# Design review: an antibody Fv against a Rhizobium phage tail assembly protein

The target is a phage tail assembly protein from Rhizobium.

Target sequence: MKILVNGEEVELTPSEAAELAASAVVAAPTDYSVPKLTVVQRLTDEEAETVYPAMSAMPAKLRFVWDTASEIRSDSEFFGTLQAFLTGTIGPDRAAEVLQPE

Starting Fv, numbered sequentially along each chain: VH: EVQLVQSGAEVKKPGSSVKVSCKASGGSFRNSQISWVRQAPGQGLEWMGGIVPILGMTNYAQKFQGRVTITADESTSTAYMELSSLRSEDTAVYYCARSNVLNKDTFFLFDSWGQGTLVTVSS VL: NFMLTQPHSVSESPGKTVTISCTRSSGSIRSNDMYWYQQRPGSAPTTVIYRNDKRPSGVPDRFSGSIDSSSNSASLTISGLKTEDEADYYCQSHDYSLRIYVFGGGTKLTVL

Predicted structure:
């Protein structure tokens, strides 16, 4: 199974693909993109005070992807990374709300 | 279906350090949080800290801050926990445990555990 | 920093129902879900309940979980008790603002 990261296809191992498929059993059925500005605007001021400094601790390649992206595809590896980051920073329910389609 | 295999038992003297390894297979190491949980003889489970390689983040329980270092090597799918300044009360079984960080239902769940590594601290 | 408090032990007869409590000392149980693990002697823990009330595949439906926001506590309920349920049970939660995890002290379940 392959996924896109920055327009580049990345091959998953069979176990990675199985884990992703199992997780997606309850995931949204349709792929979408969400603008980065929309993601930022959905954060409360308090959430932004937590999220913004925490982003500086991410690996340089991920910070570069964030800095250059204008939108985030729901089927991209970066969307999964951002979802993991927000889930761990502001909780699973707020992460889902912030990343929902327009 | 992630399997975690830990390094073997160790006997250490007080004041020394121990480094325990945890090799993951059967799943994505990059998409995992690897936590370290210890259990002293006859006692409960105690979370020590964890690492999330995809996010480049480590976190430690306050009790172990300054004594524990958790690292990961993505190329070998191996996490490490090093505990320094060992004392007799650090005698315990040390587990690594995995969470799938790509699923909101499992992000905080330890869904796979290593077999445990006994570390005995005695003079 | 928070604690999860469990009774040290509980016991009940086969076929009956037992409930193991887990009280969170601070931070809302609504925002920070509860997880339950079973541990038999000499073995690593295994999951019986996640995200308050969900069962992994393979866990019998006689295991159930619930939360009570007013007491900031969770409960693991095991109905139709069997002798193989005799084990230690741990609750676990997190605080994502502090980025920590905490286990309860554990409850030894004896099936008499």
């Amino acid at each position: 199974m392959k996924i896109l990261v920055n327009g580049e296809e990345v091959e998953l191992t069979p176990s990675e693909a199985a884990e992703l498929a199992a997780s997606a059993v309850v995931a949204a059925p349709t792929d979408y993109s969400v603008p980065k500005l929309t993601v930022v605007q959905r954060l409360t001021d308090e959430e932004a005070e937590t999220v913004y400094p925490a982003m500086s601790a991410m690996p340089a390649k991920l910070r570069f992807v964030w800095d250059t992206a204008s939108e985030i595809r729901s089927d991209s590896e970066f969307f999964g990374t951002l979802q993991a980051f927000l889930t761990g920073t502001i909780g699973p329910d707020r992460a889902a709300e912030v990343l929902q389609p327009e | 279906e992630v399997q975690l295999v830990q390094s073997g038992a160790e006997v250490k003297k007080p004041g020394s350090s121990v480094k325990v390894s945890c090799k993951a297979s059967g799943g994505s190491f990059r998409n995992s949080q690897i936590s370290w949980v210890r259990q002293a003889p006859g006692q409960g489970l105690e979370w020590m800290g964890g690492i999330v390689p995809i996010l480049g983040m480590t976190n430690y329980a306050q009790k172990f801050q300054g004594r524990v270092t958790i690292t990961a090597d993505e190329s070998t799918s191996t996490a490490y926990m090093e505990l320094s300044s060992l004392r007799s009360e650090d005698t315990a079984v040390y587990y690594c445990a995995r969470s799938n960080v790509l699923n909101k239902d499992t992000f905080f769940l330890f869904d796979s555990w290593g077999q445990g590594t006994l570390v005995t601290v005695s003079s | 920093n928070f604690m999860l408090t469990q009774p040290h032990s509980v016991s009940e007869s086969p076929g009956k129902t037992v409930t193991i409590s887990c009280t969170r000392s601070s931070g809302s149980i609504r925002s920070n879900d509860m997880y339950w693990y079973q541990q038999r002697p000499g073995s690593a823990p295994t999951t019986v309940i996640y995200r308050n009330d969900k069962r992994p595949s393979g866990v019998p439906d006689r295991f159930s979980g619930s939360i009570d926001s007013s007491s900031n506590s969770a409960s693991l309920t095991i109905s139709g008790l069997k002798t193989e349920d005799e084990a230690d049970y741990y609750c676990q939660s997190h605080d994502y603002s502090l980025r920590i995890y905490v286990f309860g002290g554990g409850t030894k379940l004896t099936v008499l």

All structures and binding outcomes here are computed predictions, and nothing has been measured.

## Round 1: heavy Arg30Asp and Leu55Val, light Arg99Thr

With heavy Arg30Asp, heavy Leu55Val and light Arg99Thr, predicted affinity falls, and the starting design remains the current lead. In that design, heavy Arg30 forms a salt bridge with target Glu77, heavy Leu55 rests against target Ala84 and Phe85, and light Arg99 hydrogen-bonds to target Thr89.

The variant cannot be placed reliably on the target, so its contacts are unknown. Aspartate could repel the glutamate, and the shorter valine and threonine may not reach their partners, but these effects cannot be separated.

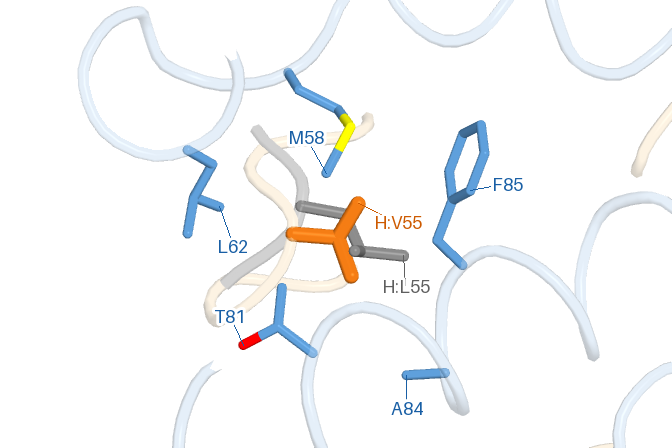
Heavy Leu55Val, with the old side chain in gray, the new one in orange, and target Met58, Leu62, Thr81, Ala84 and Phe85 in blue. Here and below, any dashes link polar atoms that lie close in one sampled model; the discussion ignores those that don't recur across predictions.

## Round 2: heavy Lys104Pro

Heavy Lys104Pro makes predicted affinity rise sharply, and the variant becomes the current lead. The lysine, in CDR-H3, only grazes target Pro92, whereas the proline sits against both target Gln83 and Pro92.

Proline's compact ring probably fits this helical surface better than a long, charged side chain does. Its restricted backbone may also help hold the loop in a suitable shape.

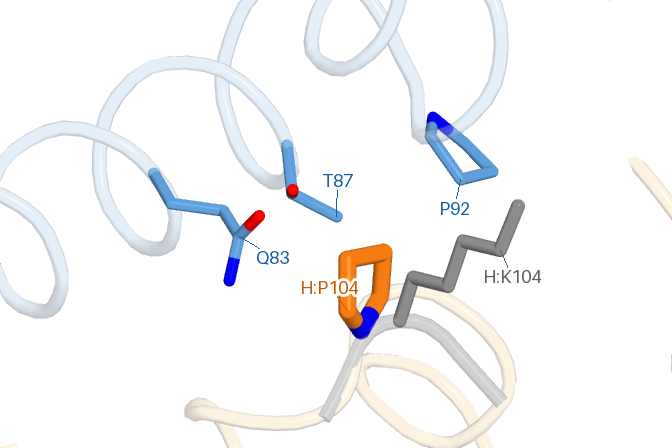
Heavy Lys104Pro beside target Gln83, Thr87 and Pro92.

## Round 3: heavy Val101Leu and Phe108Ser, light Arg99Ser

Combining heavy Val101Leu, heavy Phe108Ser and light Arg99Ser brings a large fall in predicted affinity. In the current lead, which is kept, heavy Val101 touches target Ala84, heavy Phe108 covers target Thr87 and Gly88, and light Arg99 hydrogen-bonds to target Thr89.

No dependable binding arrangement emerges for the variant. Glycine leaves backbone exposed for a ring to lie on, so losing the phenylalanine is a plausible cause, though either other replacement could contribute.

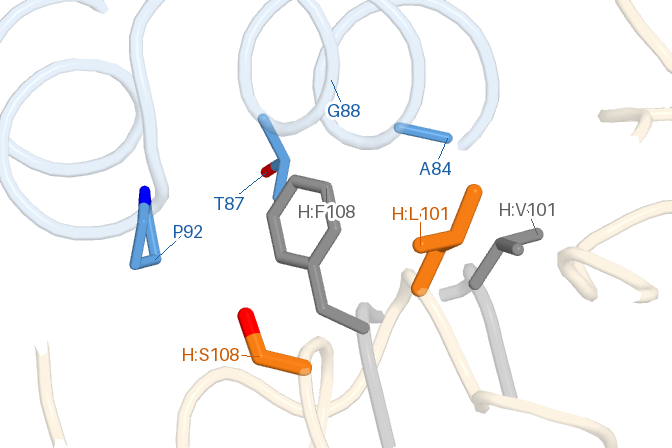
Heavy Phe108Ser and Val101Leu with target Ala84, Thr87, Gly88 and Pro92.

## Round 4: light Tyr96Arg

After light Tyr96Arg, predicted affinity falls steeply, so the tyrosine stays. This CDR-L3 residue lies across target Thr89, Ile90 and Gly91, where a helix ends. Arginine still reaches target Ile90 and Gly91, but it loses Thr89 and the Fv shifts on the target. A broad ring seems to suit this uncharged patch much better than a flexible side chain whose charge needs water or a partner.

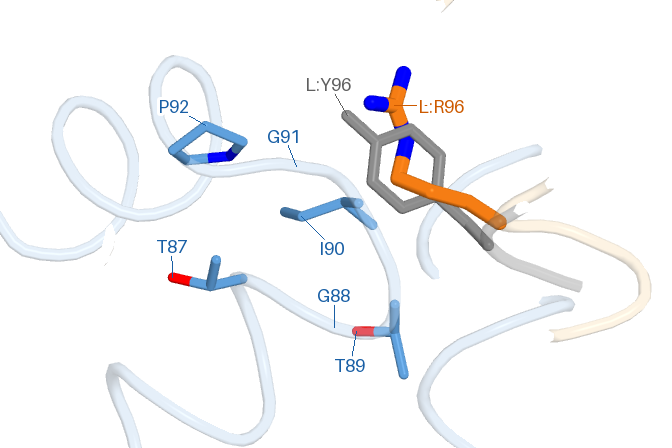
Light Tyr96Arg and the target stretch from Thr87 to Pro92.

## Round 5: heavy Ile54His and Phe108Asn, light Arg51Ile

Heavy Ile54His, heavy Phe108Asn and light Arg51Ile together send predicted affinity far below that of the current lead, and none is kept. Beforehand, heavy Ile54 in CDR-H2 meets target Thr81, and heavy Phe108 covers target Thr87 and Gly88. Light Arg51, in CDR-L2, leans on target Pro92 and forms a salt bridge with target Asp93.

The variant's placement is uncertain. Polar groups replace nonpolar packing surfaces in the heavy chain, and isoleucine cannot form the salt bridge, so there are several possible causes.

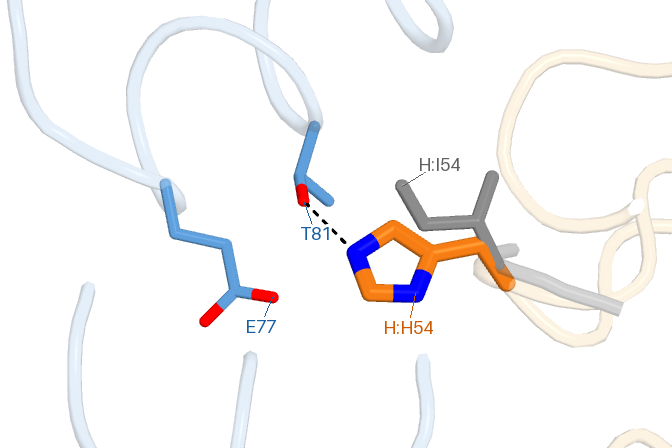
Heavy Ile54His near target Glu77 and Thr81.

## Round 6: heavy Ile54His and Val101Gly, light Tyr96Met

This round joins heavy Ile54His with heavy Val101Gly and light Tyr96Met, and predicted affinity falls by a wide margin. In the current lead, which stands, heavy Ile54 contacts target Thr81, heavy Val101 contacts target Ala84, and light Tyr96 spans target Thr89 to Gly91.

The modelled complex is too uncertain to show new contacts. Glycine may loosen CDR-H3, and methionine lacks the tyrosine's flat face. The latter reading agrees with round 4, but no replacement is isolated here.

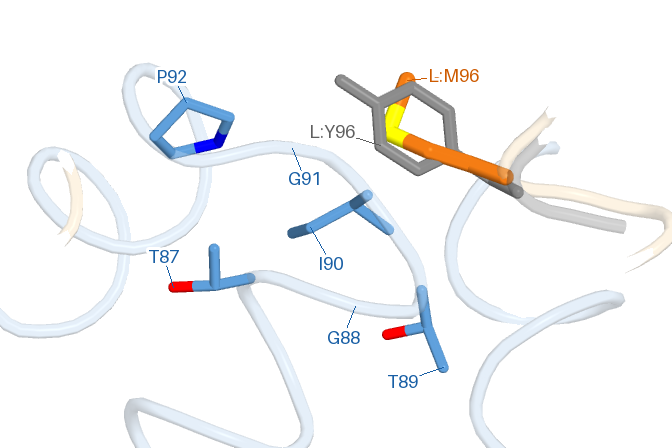
Light Tyr96Met alongside target residues Thr87 through Pro92.

## Round 7: heavy Ile54Leu, Thr58Ile and Phe107Tyr

With heavy Ile54Leu, Thr58Ile and Phe107Tyr, predicted affinity rises, and all three enter the current lead. Heavy Leu54 keeps the contact with target Thr81, and heavy Tyr107 lies on target Ala84, Thr87 and Gly88, as the phenylalanine does. Heavy position 58 has no persistent contact in either form. Elsewhere, heavy Leu55 loses its packing against target Ala84.

The replacements at the interface preserve aliphatic and aromatic character, which may be why they are tolerated. The contacts do not explain the gain itself.

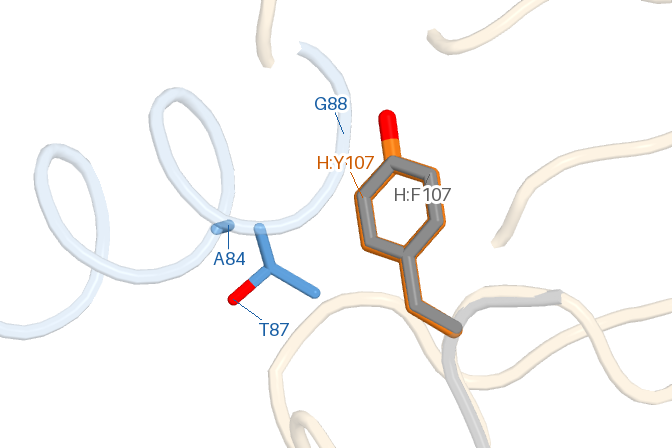
Heavy Phe107Tyr with target Ala84, Thr87 and Gly88, the previous binder superimposed on the new pose.

## Round 8: heavy Leu102Val, light Tyr50Arg and Ser97Asp

Heavy Leu102Val, light Tyr50Arg and light Ser97Asp produce a steep fall in predicted affinity and are dropped. Heavy Leu102 brushes target Gly80 and Ala84, while valine brushes only Ala84. Light Ser97 is in marginal contact with target Thr50, and aspartate forms a hydrogen bond to it. Light position 50, in the framework, makes no lasting contact before or after.

These small changes do not account for the loss. The new charges might be costly to bury or might disturb neighbouring loops.

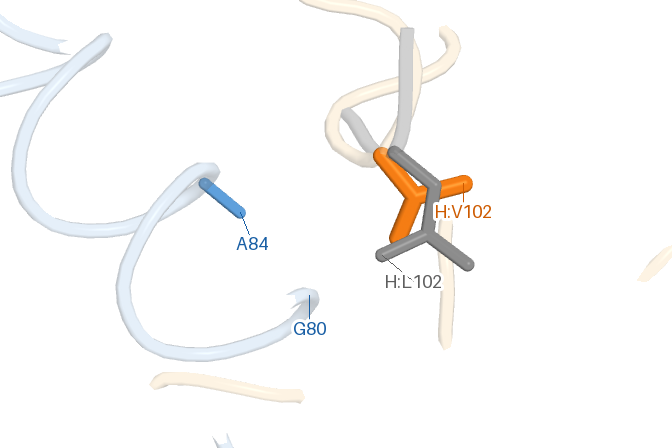
Heavy Leu102Val next to target Gly80 and Ala84.

## Round 9: heavy Gly26Thr and Phe108Leu, light Arg51Lys

When heavy Gly26Thr, heavy Phe108Leu and light Arg51Lys are introduced, predicted affinity falls sharply, leaving the current lead unchanged. Heavy Gly26 has no regular partner on the target, and the variant gives no trustworthy pose.

Leucine is hydrophobic but may not cover target Thr87 and Gly88 as heavy Phe108 does. Lysine is positive but may not match the reach of light Arg51 toward target Pro92 and Asp93. Shape could therefore matter at either site, although replacing the glycine might also strain CDR-H1.

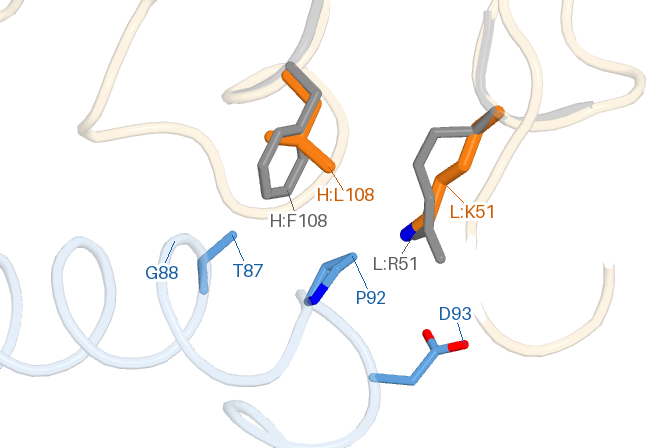
Heavy Phe108Leu and light Arg51Lys, overlaid on the earlier design's pose, with target Thr87, Gly88, Pro92 and Asp93.

## Round 10: light Met34Val

Light Met34Val leaves predicted affinity about the same and is not adopted in this round. Neither side chain at this CDR-L1 position engages the target consistently, which fits a neutral exchange of hydrophobic residues.

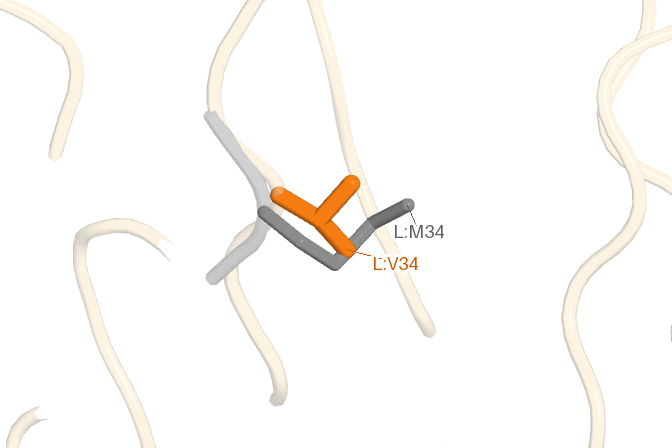
Light Met34Val, with no target residue close enough to draw.

## Round 11: heavy Gly26Ser

With heavy Gly26Ser, predicted affinity holds roughly steady, and the current lead keeps its glycine. Neither residue makes a stable target contact. This tolerance suggests that the loss in round 9 comes from the interface replacements, though threonine is bulkier than serine.

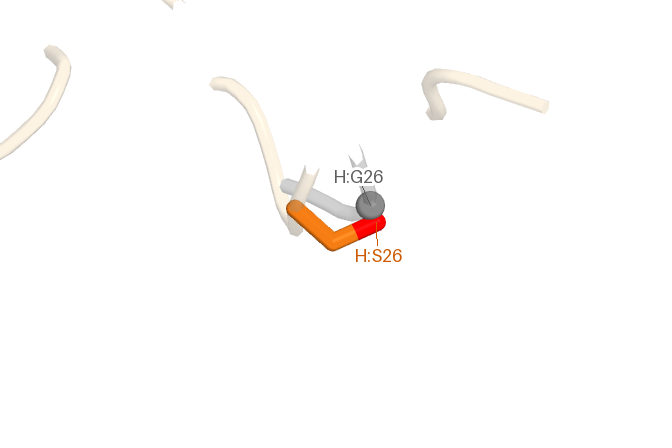
Heavy Gly26Ser, with the previous binder superimposed on the new pose and no target residue within drawing range.

## Round 12: heavy Tyr107Asp

Heavy Tyr107Asp causes a large fall in predicted affinity and is rejected. The tyrosine covers target Ala84, Thr87 and Gly88, while the aspartate variant has no reliable docking position. Phenylalanine and tyrosine both serve here, so this helix face probably needs a broad, largely nonpolar side chain and offers little to compensate a carboxylate.

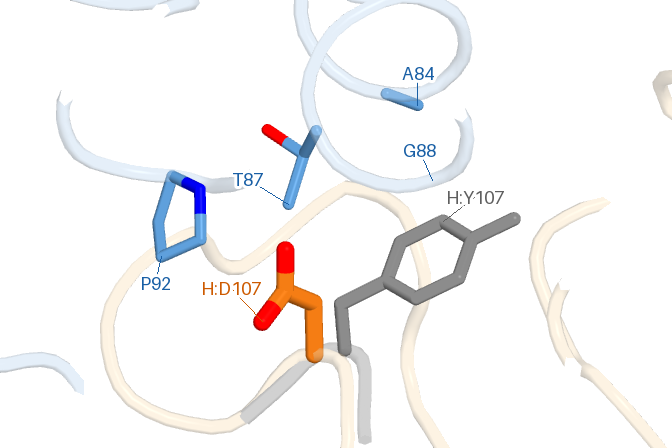
Heavy Tyr107Asp, overlaid on the earlier design's pose, with target Ala84, Thr87, Gly88 and Pro92.

## Round 13: heavy Asn100Asp and Leu102Arg, light Leu98Gly

Heavy Asn100Asp, heavy Leu102Arg and light Leu98Gly leave predicted affinity essentially level, so the current lead stays. Heavy Arg102 trades the leucine's faint contact with target Gly80 and Ala84 for a hydrogen bond to target Thr81. The other positions lack sustained target contacts in either form. The new bond may only repay the cost of taking arginine out of water, or the replacements may offset one another.

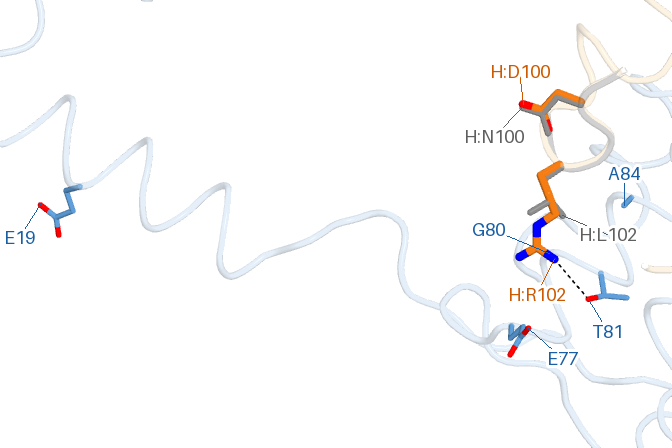
Heavy Leu102Arg and Asn100Asp with target Glu19, Glu77, Gly80, Thr81 and Ala84.

## Round 14: heavy Gly56Pro and Phe108Pro, light Ser97Asp

Under heavy Gly56Pro, heavy Phe108Pro and light Ser97Asp, predicted affinity falls heavily, and the set is discarded. In the current lead, heavy Gly56 skims target Pro59, light Ser97 skims target Thr50, and heavy Phe108 lies over target Thr87 and Gly88.

The variant cannot be positioned with confidence. Loss of the ring is again a likely contributor, and the prolines could also distort CDR-H2 and CDR-H3.

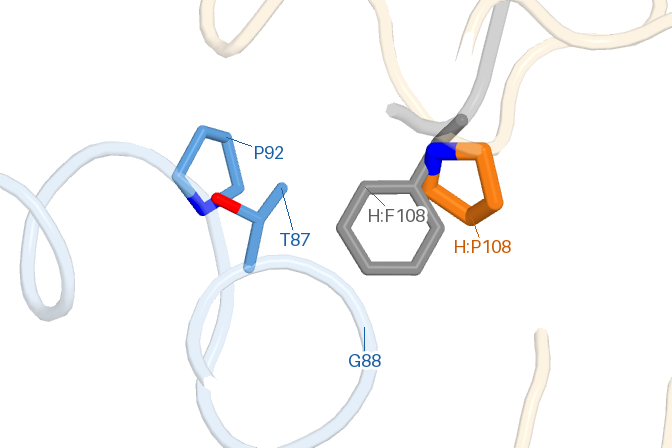
Heavy Phe108Pro near target Thr87, Gly88 and Pro92.

## Round 15: heavy Asn100Asp and Phe110Leu, light Met34Val

Heavy Asn100Asp, heavy Phe110Leu and light Met34Val bring a rise in predicted affinity, and all are carried forward. None of these positions holds a steady target contact before or after. Elsewhere, heavy Leu55 regains target Ala84, and light Tyr96 loses target Thr89.

An indirect adjustment of the loops is plausible. Heavy Phe110Leu is the only replacement not already seen in a neutral round, but it is never tested alone, so the gain belongs to the combination.

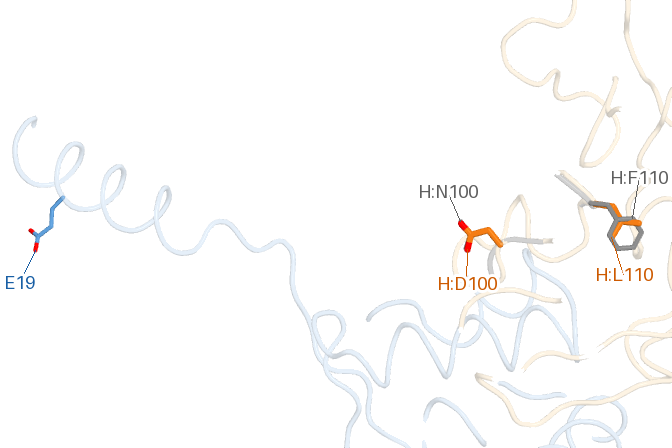
Heavy Asn100Asp and Phe110Leu with target Glu19.

## The final design

The round 15 variant is the best overall, with predicted affinity far above that of the start and a confidently modelled interface. It carries heavy Ile54Leu, Thr58Ile, Asn100Asp, Lys104Pro, Phe107Tyr and Phe110Leu, plus light Met34Val.

Final sequence: VH: EVQLVQSGAEVKKPGSSVKVSCKASGGSFRNSQISWVRQAPGQGLEWMGGIVPLLGMINYAQKFQGRVTITADESTSTAYMELSSLRSEDTAVYYCARSDVLNPDTYFLLDSWGQGTLVTVSS VL: NFMLTQPHSVSESPGKTVTISCTRSSGSIRSNDVYWYQQRPGSAPTTVIYRNDKRPSGVPDRFSGSIDSSSNSASLTISGLKTEDEADYYCQSHDYSLRIYVFGGGTKLTVL

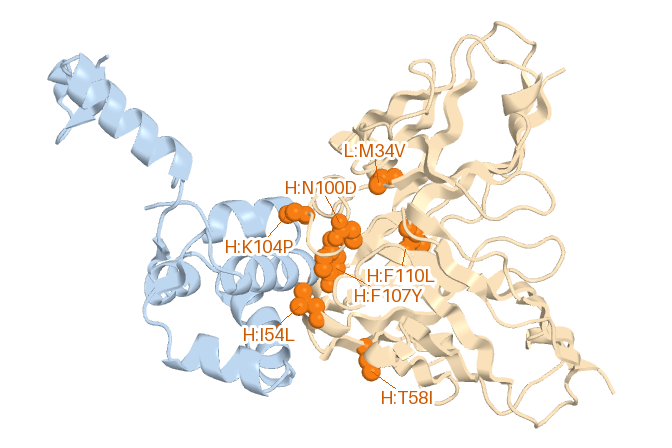
The whole final complex, with the target in pale blue, the binder in pale orange and side chains that differ from the start as orange spheres.

## What this target wants from a binder

The predictions favor rings laid over the mostly uncharged target surface from Gln83 to Pro92. Single replacements give the clearest support: proline at heavy 104 against target Gln83 and Pro92, an aromatic at heavy 107 over target Ala84, Thr87 and Gly88, and tyrosine at light 96 against target Ile90 to Pro92.

With less certainty, because the evidence comes from combined replacements, they favor phenylalanine at heavy 108 over target Thr87 and Gly88, and arginine at light 51 paired with target Asp93. Leucines at heavy 54 and 55 suit target Thr81, Ala84 and Phe85, and serine at light 97 fits against target Thr50.

The predictions argue against putting charged residues in place of the rings at heavy 107 and light 96, and every variant that replaces heavy Phe108 fares much worse. Variants with a new hydrogen bond show no net predicted gain, while replacements away from the contact surface can help in combination.